Designing a minibinder for a bacterial acyl-CoA-binding protein

Let's begin with a tyrosine. It sits on a helix of our target, a bacterial acyl-CoA-binding protein, and offers a binder both a ring to pack against and a hydroxyl for hydrogen bonding.

Here is the target: MSDDVKARFEQAMERSKSLPKQPPAVLLDLYGLFKQATAGDAAGKRPGAFDIRGRAKYDAWAARKGTSASDAMGAYVAYVEKLAGN

And here is our starting minibinder, 93 residues long: SPAEEAEYKGLSPLERQVLKRFHDQLNETPAEEVITAAAERTLAEAKKYPLDAKKYKREFEAAKKKGPVPAEKVHAKVERAVEKRKREVAAAQ

Predicted complex (target, then binder):
Amino acid sequence: MSDDVKARFEQAMERSKSLPKQPPAVLLDLYGLFKQATAGDAAGKRPGAFDIRGRAKYDAWAARKGTSASDAMGAYVAYVEKLAGN
Amino acid sequence: SPAEEAEYKGLSPLERQVLKRFHDQLNETPAEEVITAAAERTLAEAKKYPLDAKKYKREFEAAKKKGPVPAEKVHAKVERAVEKRKREVAAAQ
Repeated sequence: MSDDVKARFEQAMERSKSLPKQPPAVLLDLYGLFKQATAGDAAGKRPGAFDIRGRAKYDAWAARKGTSASDAMGAYVAYVEKLAGN
Repeated sequence: SPAEEAEYKGLSPLERQVLKRFHDQLNETPAEEVITAAAERTLAEAKKYPLDAKKYKREFEAAKKKGPVPAEKVHAKVERAVEKRKREVAAAQ
């Protein structure tokens, strides 16, 4: 993984703080990419069905299992840049 | 929350800010909207297989009128159907 991808990831994270609240599908996609990039493959127990938000967050993260940190960072960057009007 | 606080361990200050924004924004979002977003992803995946995605969407919409937990049960049914087909495709290769 190149330092260039990490630098772009940091810039995208800074840009994301200025975005308006996104639709839930977009929030979950970005959350999953962010977690894969920063924490690796999904770990821990999948939340139960009554924890709707917790389960959705876990599943968005788990959907990225096997994705490298570099690839997750790149996908996150591309997504944030698209949302920011690039 | 204590579970969310454990997620912050080891993150940079910027990463912590971004993670907090995700949690705050999703916590503000009604559960019905969250499960609808999750189900849309699963239904899109179902279309890649010989599954009746239109039937599952109708079931999901009907269950959603009853509440987010019934909606999640239909969503979980679709997830299981998709996972079964994925395993069948993998085994055939």

Every structure and outcome here is computed and would need checking by experiment.

That tyrosine is target Tyr31. The binder's second helix lies across it and target Met13, Leu27 and Phe34, while the fifth helix meets target Ala49, Phe50 and Ile52. Each candidate modifies the running best, initially the starting design.

1. We start in the binder's third helix with Val34Glu, replacing a valine that rests against target Arg53. In the prediction, this appears to impair binding. The glutamate lies against target Pro24 instead, and the whole binder shifts. The valine probably suits the arginine's hydrocarbon stem better than a charged group does.

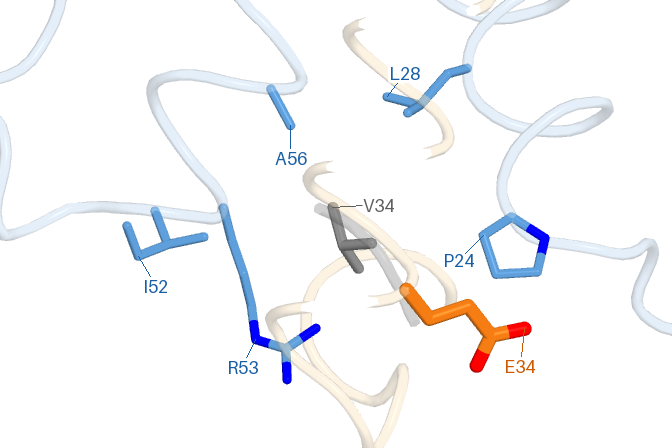
Val34Glu, with the old side chain gray, the new one orange, and target residues including Pro24 and Arg53 blue. These views use one predicted model apiece and draw its polar contacts as dashes; the text goes by what most predictions agree on, which may be fewer bonds.

2. Glu72Val, in the fifth helix, replaces a glutamate that touches target Ala49 and Ile52 and forms a salt bridge with Arg55. As a result, predicted affinity increases. Valine gives up the bridge but adds target Phe50, suggesting that nonpolar packing is worth more here. This becomes the running best.

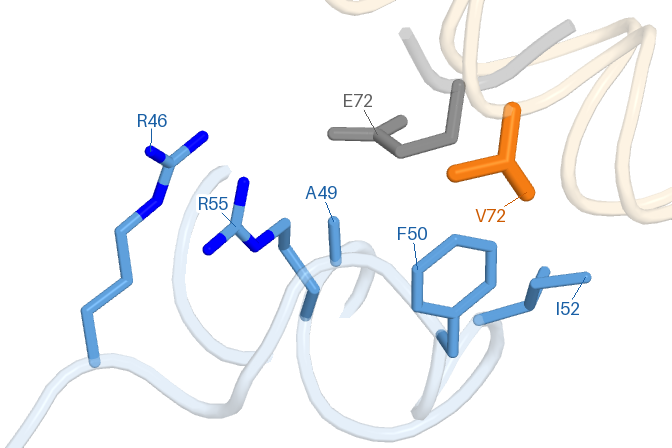
Glu72Val beside target Ala49, Phe50, Ile52 and Arg55.

3. Now take Phe22Ile/Ile35Leu. The second-helix phenylalanine contacts target Leu30, Tyr31 and Phe34, and the third-helix isoleucine contacts target Ile52. Relative to the running best, the pair strengthens the modelled association. Binder Ile22 keeps target Leu30 and Tyr31 but loses Phe34, and the new leucine only grazes Ile52. These contacts don't explain the gain, and we can't credit either substitution alone. We carry both forward.

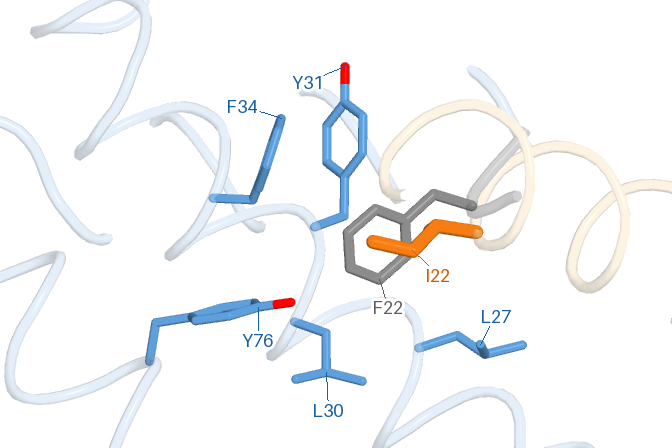
Phe22Ile beside target Leu30, Tyr31 and Phe34.

4. Glu15Leu/Val72Lys changes a second-helix glutamate lying on target Met13 and Phe34, and the valine on target Ala49, Phe50 and Ile52. Predicted binding appears to suffer severely. Leucine keeps the glutamate's partners, but lysine retains only Ile52, and binder Val69 also loses target Phe50. Disrupting that nonpolar patch may be the cause, though the leucine could contribute.

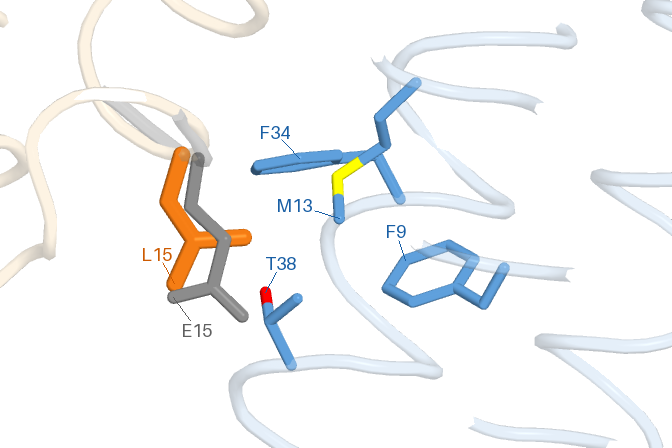
Glu15Leu beside target Met13 and Phe34.

5. His23Tyr/Val72Met changes that same valine and a second-helix histidine that touches target Tyr31 and hydrogen bonds to Lys57. Computed affinity decreases as a result. Tyrosine preserves the packing without the hydrogen bond, and methionine misses target Ala49. Either loss could matter.

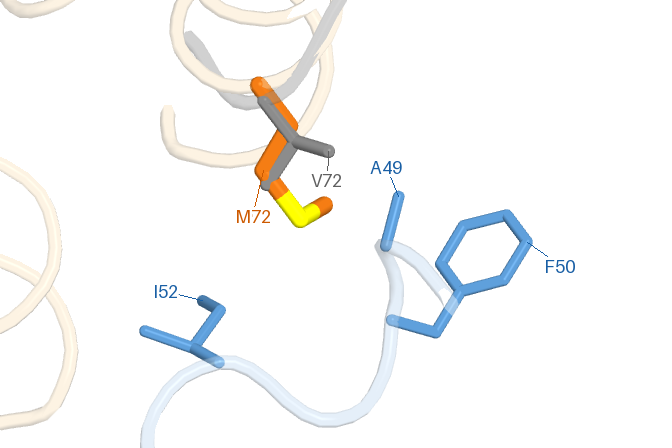
Val72Met beside target Ala49, Phe50 and Ile52.

6. Consider Arg21Glu/Val34Trp. The second-helix arginine lies along target Lys17 and hydrogen bonds to the Leu19 backbone, while the valine now touches target Ile52 and Arg53. Against the running best, the predicted association is far weaker. Glutamate makes no lasting contact, and tryptophan spreads onto target Pro24, Leu28 and Ala56. Perhaps the lost hydrogen bond is costly, or the large ring fits awkwardly.

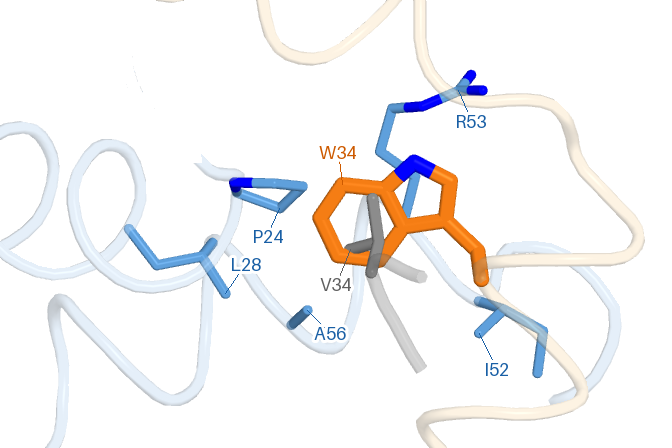
Val34Trp among target Pro24, Leu28, Ile52, Arg53 and Ala56.

7. Glu15Asp/Val18Leu alters two second-helix residues that both sit on target Met13 and Phe34. This appears to impair modelled binding greatly. Both keep those partners, and leucine also reaches target Tyr76. Crowding by the larger leucine is possible, but the contacts alone don't account for the drop.

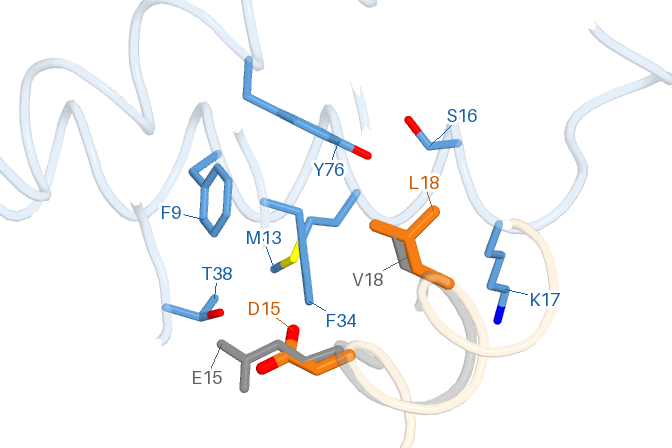
Glu15Asp/Val18Leu beside target Met13, Phe34 and Tyr76.

8. Next is Glu7Asp/Leu14Val. The first-helix glutamate hydrogen bonds to target Tyr31 and pairs with Lys35, and the second-helix leucine touches target Glu10, Met13, Glu14 and Lys17. With both shortened, predicted affinity holds. Aspartate preserves both polar links, while valine touches only Met13, so the leucine's wider reach seems dispensable. In a tie, we keep the running best.

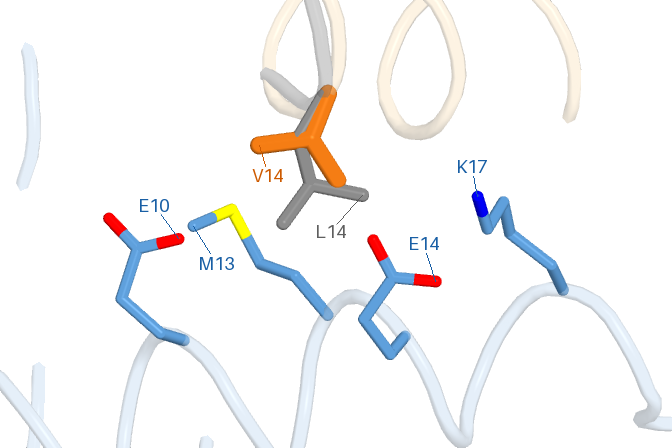
Leu14Val beside target Glu10, Met13, Glu14 and Lys17.

9. Glu15Asp/Ile22Met changes the glutamate on target Met13 and Phe34, and the isoleucine on target Leu30 and Tyr31. Relative to the running best, the computed association is essentially unaltered. Both keep their partners, and methionine adds Phe34. This points toward Val18Leu as the trouble in candidate 7, unless methionine is offsetting a cost of aspartate.

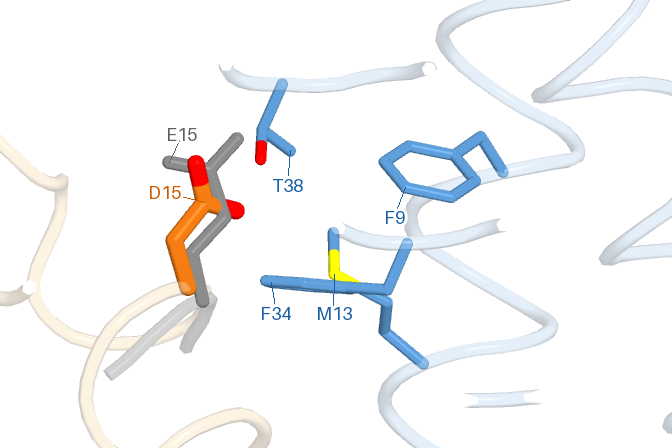
Glu15Asp beside target Met13, Phe34 and Thr38.

10. Pro68Leu replaces a fifth-helix proline that has no persistent contact with the target. It appears to have no effect on predicted binding. Leucine reaches target Ile52, but that contact is presumably too peripheral to matter.

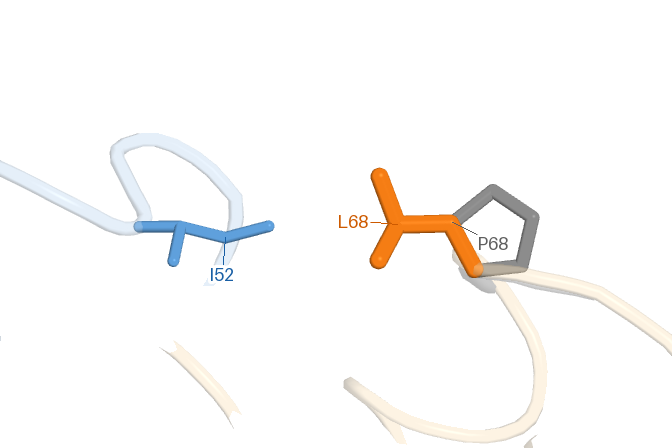
Pro68Leu beside target Ile52.

11. Leu14Lys/Ala81Leu changes the leucine spanning target Glu10, Met13, Glu14 and Lys17, plus a fifth-helix alanine off the interface. Modelled affinity stays level. Lysine keeps Met13 and forms salt bridges with both target glutamates, while the new leucine finds no target partner. Such bridges may only repay the cost of shedding water.

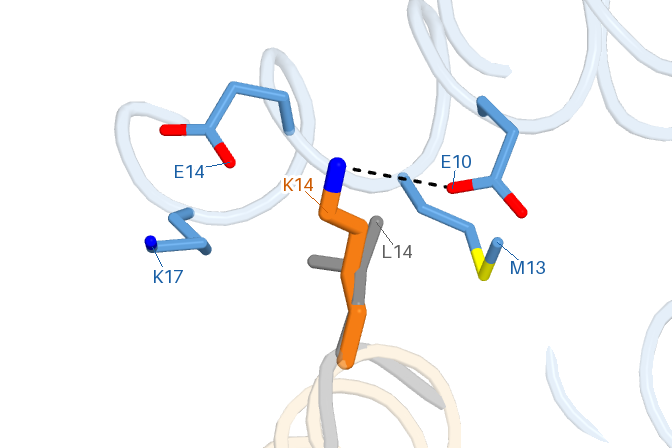
Leu14Lys beside target Glu10, Met13 and Glu14.

12. Glu15Lys reverses the charge lying against target Met13 and Phe34. Compared with the running best, the predicted association is about the same. Lysine keeps both partners and adds target Thr38, so the side chain's carbon stem probably matters more than the sign of its charge.

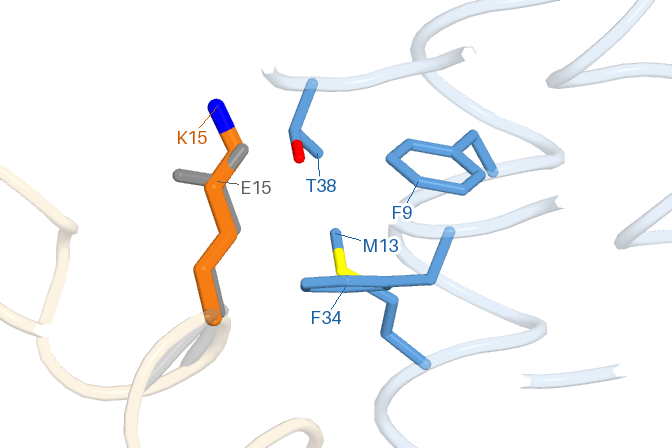
Glu15Lys beside target Met13, Phe34 and Thr38.

13. Leu14Tyr puts a ring where leucine meets target Glu10, Met13, Glu14 and Lys17. Computed binding appears unaffected. Tyrosine touches only Lys17, again suggesting a permissive position.

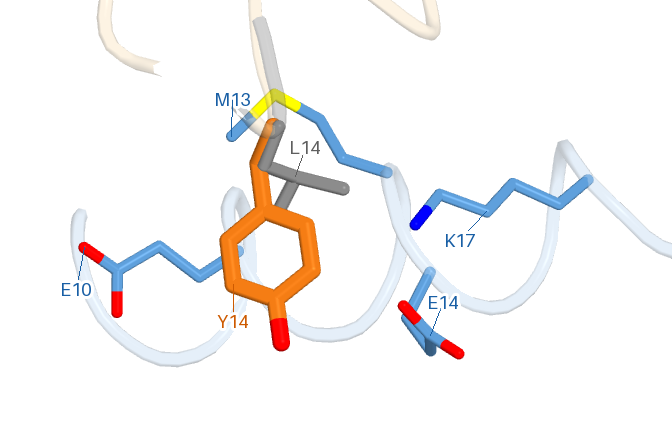
Leu14Tyr beside target Met13 and Lys17.

14. Gln25Arg replaces a second-helix glutamine that contacts target Lys21 and Leu27 and hydrogen bonds to the Gln22 backbone. After this substitution, expected affinity holds. Arginine keeps the packing and drops that bond, which may therefore contribute little.

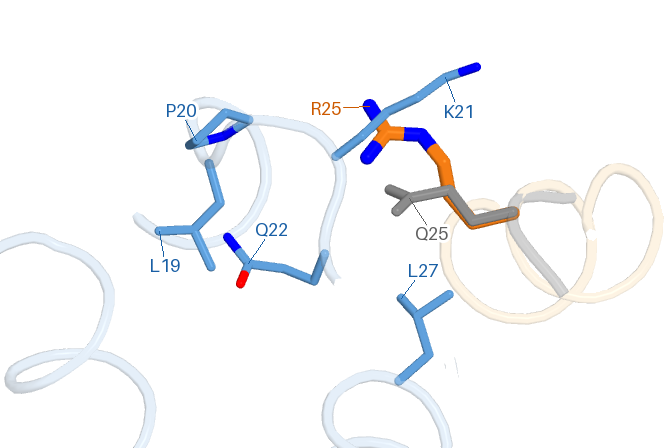
Gln25Arg beside target Lys21, Gln22 and Leu27.

15. Pro30Glu sits in the loop after the binder's second helix, where proline just brushes target Arg53. Relative to the running best, it leaves the modelled association much as it is. Glutamate also only brushes the arginine, likely too loosely for their charges to pair.

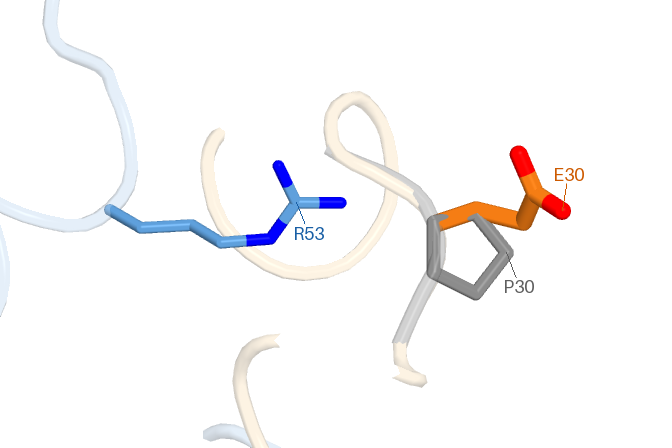
Pro30Glu beside target Arg53.

16. Gln17Glu, in the second helix, replaces a glutamine hydrogen bonded to target Lys17. It appears to make no difference to predicted binding. A salt bridge replaces the hydrogen bond, plausibly an even trade.

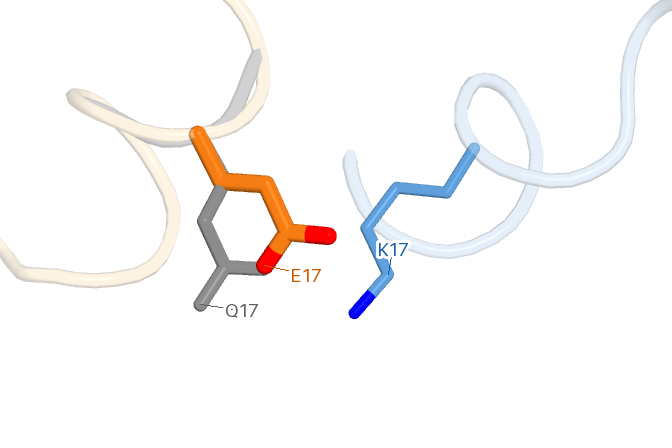
Gln17Glu beside target Lys17.

17. Leu26Val shortens a second-helix residue that nestles against target Leu27, Leu28 and Lys57, its backbone hydrogen bonded to target Arg53. Computed affinity holds steady. Valine keeps that bond and swaps packing on Leu28 for packing on Arg53, which may compensate.

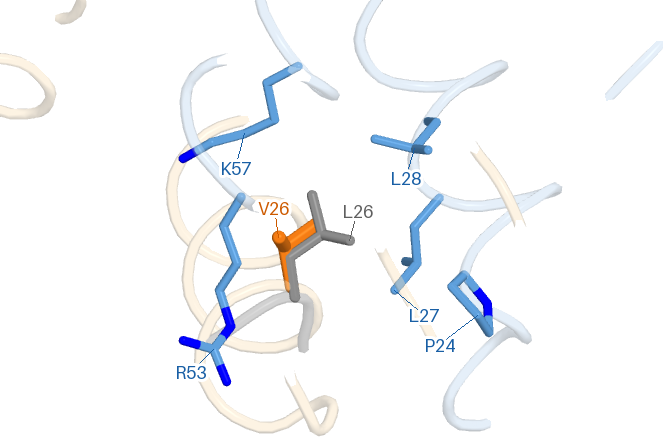
Leu26Val among target Leu27, Leu28, Arg53 and Lys57.

18. Leu26Met/Leu35Phe changes that same leucine and the one grazing target Ile52. Relative to the running best, the pair weakens the predicted association. Methionine preserves the old contacts. Phenylalanine settles on Ile52, while binder Val72 loses target Ala49 and Ile52, and binder Glu79 loses its salt bridge to target Arg55. The ring may displace the fifth helix, though neither substitution is tested alone.

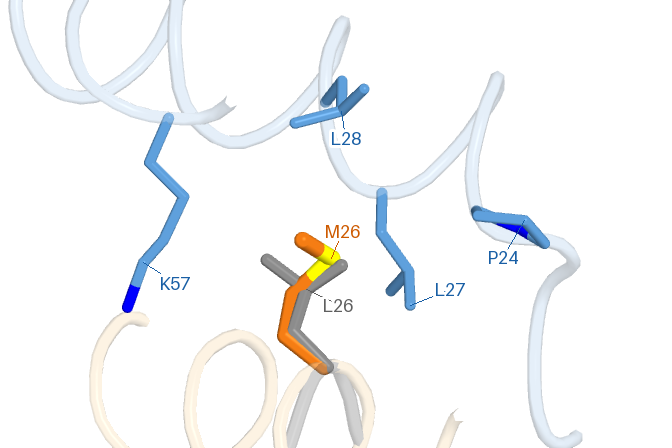
Leu26Met among target Leu27, Leu28 and Lys57.

19. Glu28Ile replaces a second-helix glutamate in glancing contact with target Lys21. Modelled binding appears unchanged. Isoleucine rests against that lysine, and binder Thr29 hydrogen bonds to it, apparently with little net benefit.

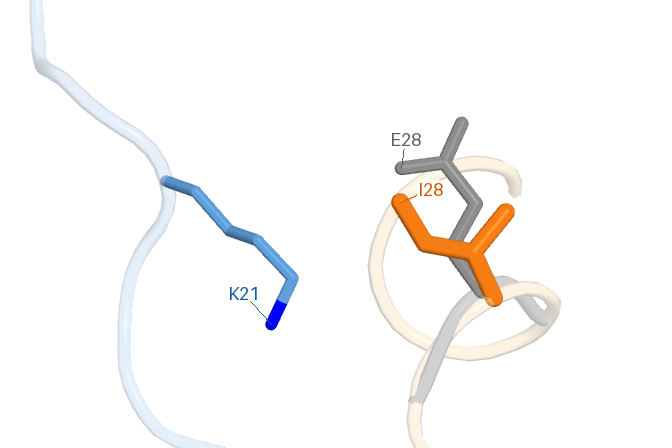
Glu28Ile beside target Lys21.

The best design overall is therefore candidate 3, which carries Phe22Ile/Ile35Leu/Glu72Val and is predicted to bind far better than the start, with a confidently modelled interface.

Here is its sequence: SPAEEAEYKGLSPLERQVLKRIHDQLNETPAEEVLTAAAERTLAEAKKYPLDAKKYKREFEAAKKKGPVPAVKVHAKVERAVEKRKREVAAAQ

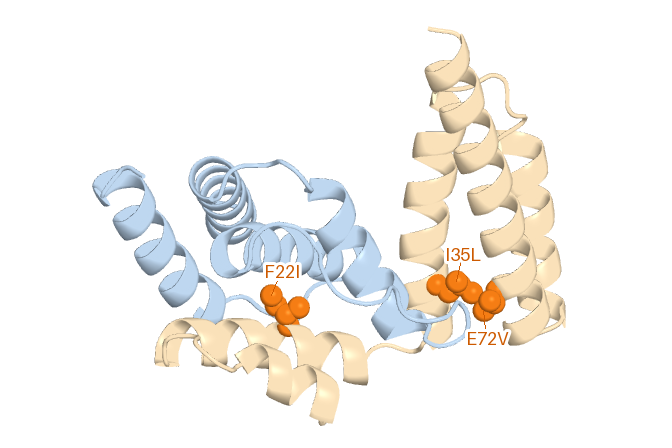
The final complex, with the target pale blue, the binder pale orange and the side chains that differ from the start as orange spheres.

So what does this target want? Most clearly, the predictions favor a compact nonpolar residue, valine, at binder position 72, facing target Ala49, Phe50 and Ile52. They also favor binder Ile22, against target Leu30 and Tyr31, together with binder Leu35. They support keeping a small nonpolar residue at binder position 34 and, less certainly because the evidence comes from paired substitutions, binder Val18 and the hydrogen-bonding Arg21 and His23.

Binder positions 14, 17, 25, 28, 30 and 68 tolerate the alternatives tried, and new salt bridges at 14 or 17 bring no predicted gain. The predictions disfavor glutamate at binder positions 34 and 72 and, more tentatively, lysine or methionine at 72, charge reversal at 21, and extra bulk at 18, 34 or 35.